Scientist: The target is the antitoxin HigA-2 from Vibrio cholerae: MSNRDLFAELSSALVEAKQHSEGKLTLKTHHVNDVGELNISPDEIVSIREQFNMSRGVFARLLHTSSRTLENWEQGRSVPNGQAVTLLKLVQRHPETLSHIAEL

The starting antibody Fv, its heavy (H:) and light (L:) chains each numbered sequentially, is: VH: EVQLVQSGAEVKKPGSSVKVSCKASGGTFRHDVISWVRQAPGQGLEWMGGIIPVLDYINYAQKFQGRVTITADESTSTAYMELSSLRSEDTAVYYCAREDLFDIIYGLSVASWGQGTLVTVSS VL: NFMLTQPHSVSESPGKTVTISCTRSSGSIGRANVYWYQQRPGSAPTTVIYRNDERPSGVPDRFSGSIDSSSNSASLTISGLKTEDEADYYCQSSDLDLDIEVFGGGTKLTVL

Colleague: All structures and effects on binding here are computed predictions, not laboratory measurements.

Scientist: Is the candidate with H:L55W, H:F102W and L:D97R going to bind the target worse?

Colleague: Yes, far worse in the prediction. Originally, H:L55 lies against target R61 and L62, H:F102 against S99 and E103, and L:D97 forms salt bridges with target R49 and R56. An arginine there could be repelled, but the mutant has no reliable modelled placement, so the cause is uncertain.

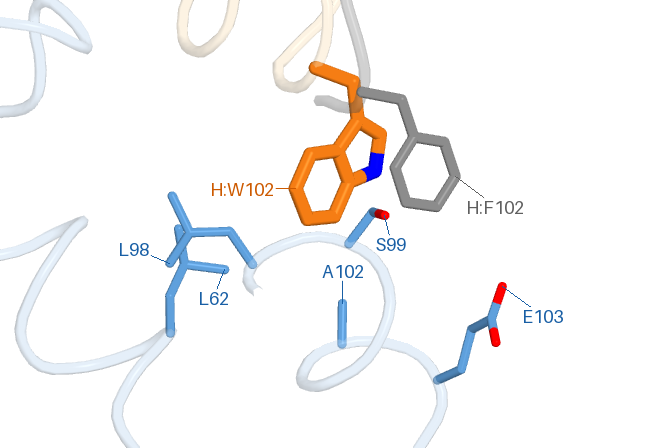
H:F102W near target L62, L98, S99, A102 and E103, with the old side chain gray, the new orange and the target blue. Only one of the repeated predictions is pictured each time, with dashes for its possible hydrogen bonds; the text goes by what most predictions agree on, which may be fewer bonds.

Scientist: Say what H:I104F, L:A32S and L:N33S do to the interaction.

Colleague: They are predicted to tighten it, making this the running best. In CDR-H3, H:104 moves from target M54 to F52, plausibly a favorable pairing of aromatic rings. L:32 still only grazes target N53, while L:S33 keeps a backbone hydrogen bond to it but loses the packing. Elsewhere, target E103 gains a salt bridge from H:R30 and a hydrogen bond from H:H31. No single mutation can take the credit.

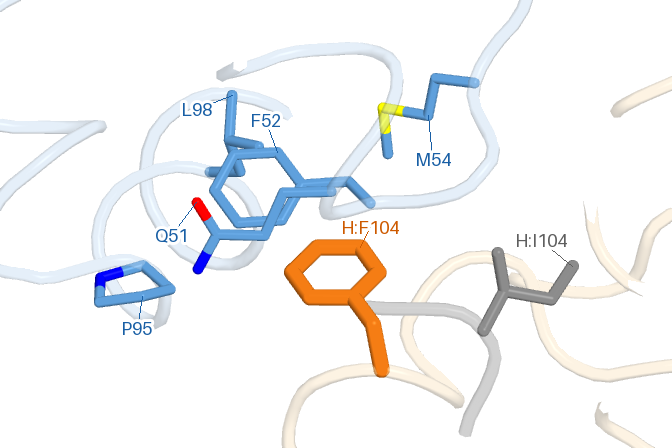
H:I104F near target F52, M54, P95 and L98, with the old binder overlaid on the new pose.

Scientist: Do H:R30T, H:F104V and L:R31H improve binding, or are they a liability?

Colleague: They're a large predicted liability. They remove the ring beside target F52 and the arginines pairing with target E103 and E50. Lost charge attraction may matter, but no dependable complex emerges to show it.

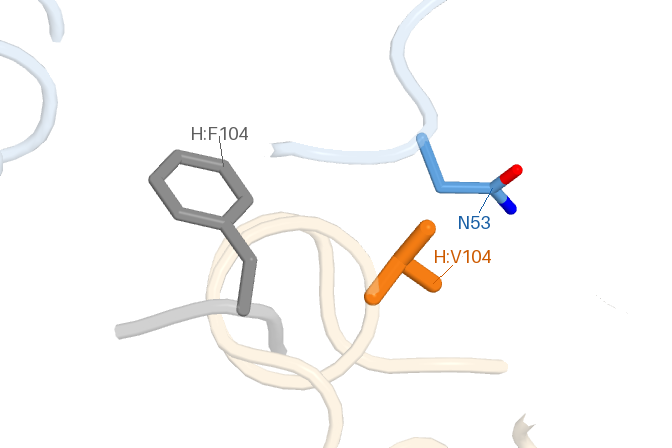
H:F104V near target N53, with the old binder overlaid on the new pose.

Scientist: With H:F104V, H:V110I and L:L96I, does the antibody hold on as well as before?

Colleague: No, its predicted hold is far weaker. H:V104 hardly reaches target F52, and H:110 stays off the interface. In CDR-L3, L:I96 keeps its backbone hydrogen bonds but loses packing against target N53, M54 and S55, perhaps because isoleucine branches closer to the backbone. H:R30 also loses its salt bridge.

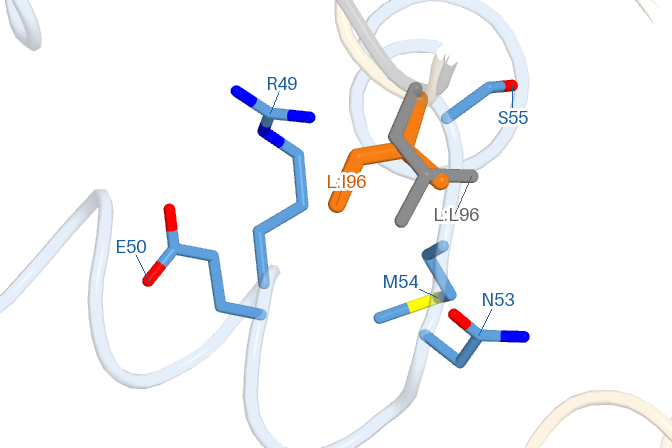
L:L96I near target R49, E50 and N53 to S55, with the old binder overlaid on the new pose.

Scientist: Will H:F102L with L:L96Y bind worse?

Colleague: Yes, far worse, as modelled. In the running best, H:F102 nestles among target M54, L98, S99 and A102, and L:L96 also touches M54. Leucine might underfill the first site and tyrosine crowd the second, but the new arrangement is too uncertain to tell.

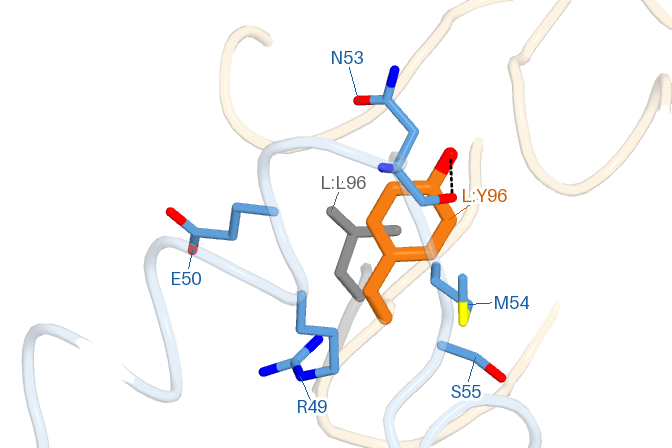
L:L96Y beside target R49, E50 and N53 to S55.

Scientist: What do H:V110P and L:L98E do to the interaction?

Colleague: They tighten it in the prediction, and both are carried forward. Neither position steadily touches the target before or after, so contacts don't explain the gain. Proline might stiffen CDR-H3, and glutamate might suit a water-exposed spot in CDR-L3.

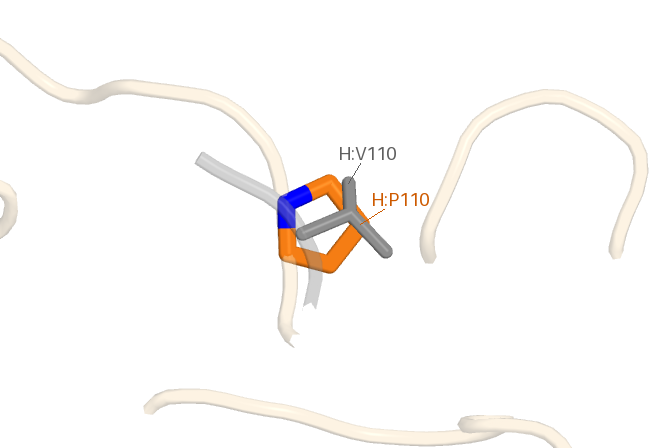
H:V110P, with no target residue close enough to draw.

Scientist: Are H:V33T, H:A111P and L:I100T an improvement or a liability?

Colleague: A slight predicted improvement, and all three join the running best. Old and new residues alike lack stable target contacts. H:I105 gains packing against target E96, so the effect may come indirectly through loop shape.

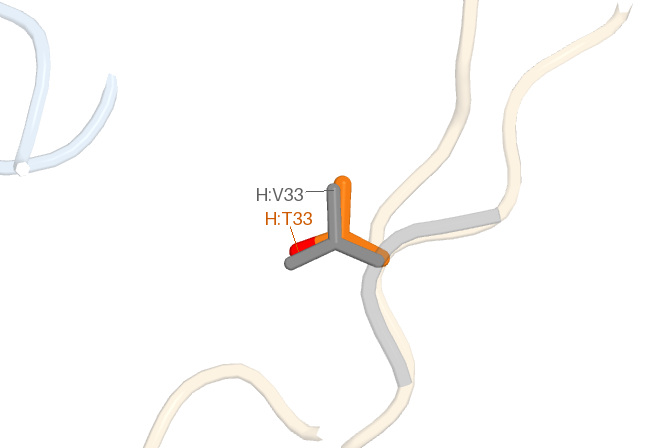
H:V33T, with no target residue within drawing range.

Scientist: Does the candidate with H:T33A, H:D56K and H:I105F hold on as well?

Colleague: No, it is expected to hold less well. H:F105 keeps isoleucine's contacts with target P95 and E96 and adds F52, M54 and L98, but H:Y106 loses its packing on E96. H:K56 retains the backbone hydrogen bond to target R61, though it brings positive charge near an arginine. H:33 remains out of contact. Broader contact evidently need not mean a better fit.

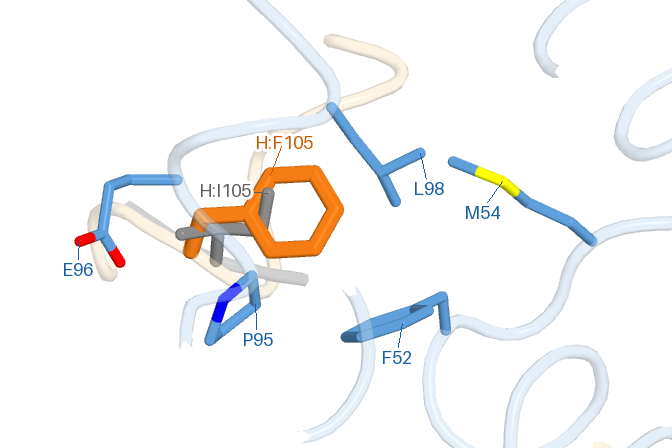
H:I105F among target F52, M54, P95, E96 and L98.

Scientist: Is the H:F104G and L:L96S variant going to bind worse?

Colleague: Yes, predicted binding is worse. H:G104 has no side chain to rest on target F52 and M54. L:S96 hydrogen-bonds to target E50 but gives up leucine's packing there and along N53 to S55. Both mutations probably bury less nonpolar surface.

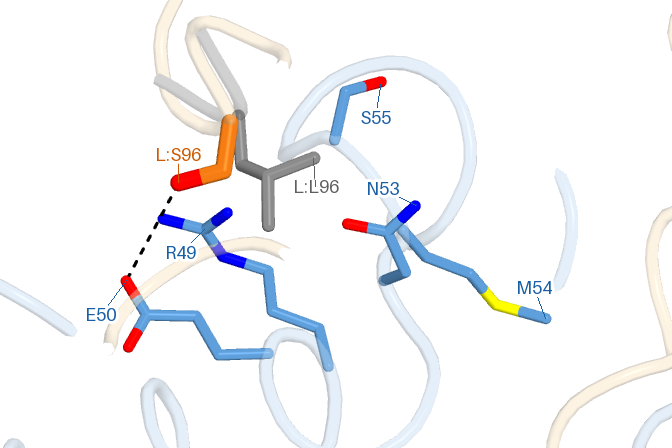
L:L96S beside target R49, E50 and N53 to S55.

Scientist: Say what H:F104W and L:S33F do to the interaction.

Colleague: They loosen the modelled interaction. H:W104 stays on target F52 and hydrogen-bonds to its backbone, but trades M54 for P95. L:F33 adds packing against target N53, while L:R31 loses its own against E50. The larger rings may disturb the surrounding fit.

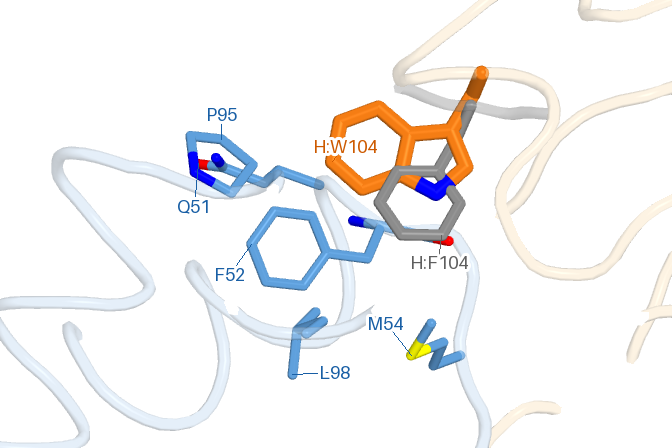
H:F104W near target F52, M54, P95 and L98.

Scientist: Do H:R30Y and H:F104M help binding or hurt it?

Colleague: They are predicted to hurt it badly. H:Y30 replaces the salt bridge to target E103 with a hydrogen bond and packing, and H:H31 loses its bond to that glutamate. H:M104 keeps target F52 but not M54. The missing charge pair is a plausible contributor.

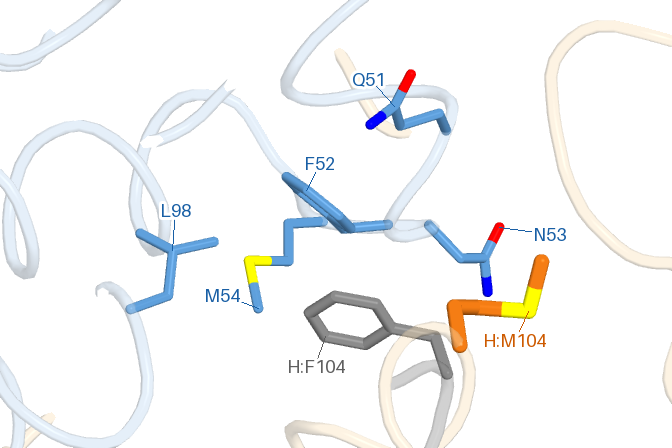
H:F104M near target Q51 to M54 and L98.

Scientist: With H:F104V, L:S33N and L:E98L, does it still hold on as well?

Colleague: Yes, about as well by prediction, so the running best stays. H:V104 touches target F52 but loses M54, L:N33 regains packing on target N53, and L:98 remains off the interface. The ring at H:104 thus seems dispensable here, possibly because the asparagine compensates.

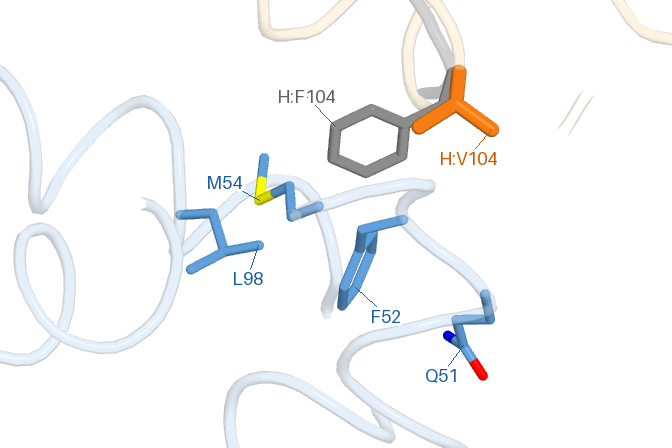
H:F104V near target Q51, F52, M54 and L98.

Scientist: Will L:L96S, L:D97S and L:E98S make binding worse?

Colleague: Yes, the computed binding is worse. L:S96 packs only against target S55, and L:S97 loses the salt bridges to target R49 and R56. L:98 has no steady contact either way. Small, neutral serines probably supply neither the bulk nor the charge this patch suits.

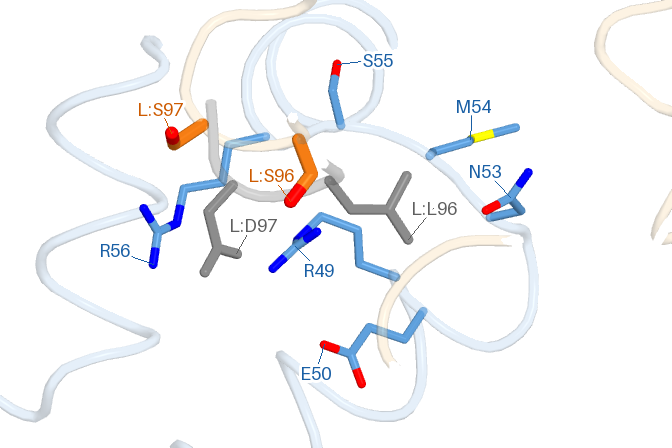
L:L96S and L:D97S beside target R49, E50 and N53 to R56.

Scientist: What happens to the interaction with H:D56Q, H:F104R and L:D99N?

Colleague: Nothing notable; it is predicted to hold, and the running best is unchanged. H:Q56 loses the backbone hydrogen bond to target R61. H:R104 leaves target M54 but still lies on F52, perhaps using its long hydrocarbon stem. L:N99 preserves the hydrogen bond to target S55, suggesting that contact needs no charge.

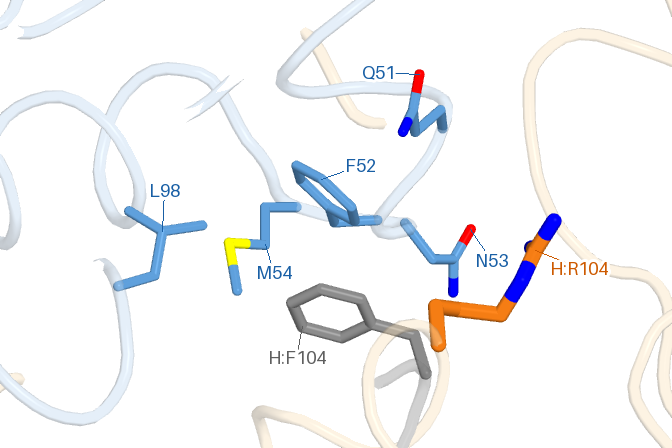
H:F104R near target Q51 to M54 and L98.

Scientist: Do H:F102L and H:F104M improve binding, or are they a liability?

Colleague: They're a severe liability in the prediction. H:L102 keeps target S99 but loses M54, L98 and A102, while H:M104 merely brushes F52 to M54. H:R30 and H:H31 also lose their bonds to target E103. Removing both rings may unseat the heavy chain.

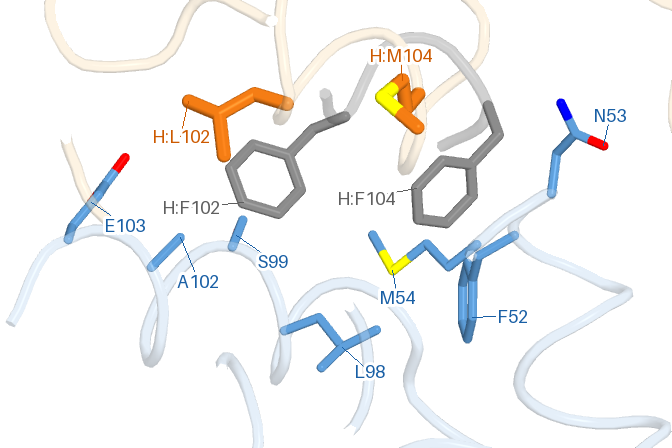
H:F102L and H:F104M near target F52, M54, L98, S99, A102 and E103.

Scientist: Does the H:Y57F and L:L96S candidate hold on as well as the running best?

Colleague: No, its modelled hold is weaker. H:F57 covers target G57, V58 and R61 just as tyrosine does. L:S96 keeps its backbone bonds and adds a hydrogen bond to target R49, but leucine's packing disappears, which seems the likelier cause.

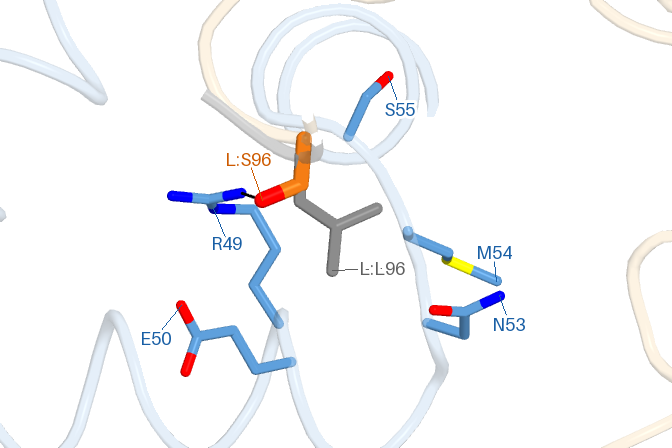
L:L96S with target R49, E50 and N53 to S55.

Scientist: Which design is best overall?

Colleague: The one combining H:V33T, H:I104F, H:V110P, H:A111P, L:A32S, L:N33S, L:L98E and L:I100T. It has a confidently modelled interface and is predicted to bind far better than the start: VH: EVQLVQSGAEVKKPGSSVKVSCKASGGTFRHDTISWVRQAPGQGLEWMGGIIPVLDYINYAQKFQGRVTITADESTSTAYMELSSLRSEDTAVYYCAREDLFDFIYGLSPPSWGQGTLVTVSS VL: NFMLTQPHSVSESPGKTVTISCTRSSGSIGRSSVYWYQQRPGSAPTTVIYRNDERPSGVPDRFSGSIDSSSNSASLTISGLKTEDEADYYCQSSDLDEDTEVFGGGTKLTVL

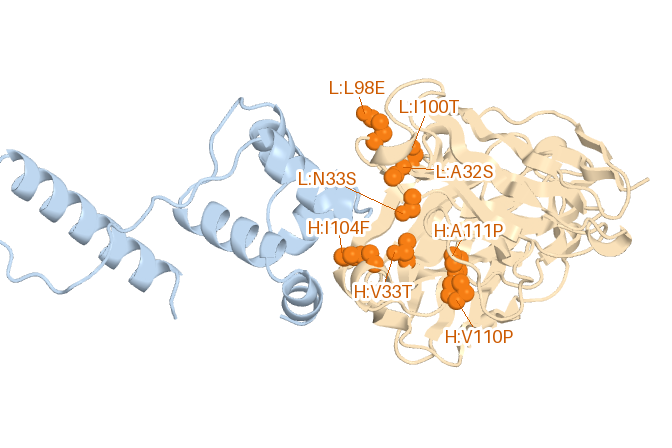
The whole final complex, target pale blue and binder pale orange, with side chains that differ from the start as orange spheres.

Scientist: What does this target want from a binder?

Colleague: The predictions favor nonpolar packing around target M54: phenylalanine at H:102, reaching target L98, S99 and A102, and leucine at L:96, lying along target E50 and N53 to S55. Every candidate replacing either fares worse, though always with other mutations present. At H:104, phenylalanine suits target F52, but valine and arginine are tolerated in some combinations. H:I52, H:L55 and H:Y57 extend the packing over target V58, R61 and L62.

Around that core, the predictions favor complementary polar groups: H:R30 and H:H31 facing target E103, L:D97 pairing with target R49 and R56, and aspartate or asparagine at L:99 for target S55. Prolines at H:110 and H:111 accompany gains without steady target contact. They argue against removing those salt bridges, exchanging packed side chains for serine or glycine in the core, or enlarging residues simply to add contacts.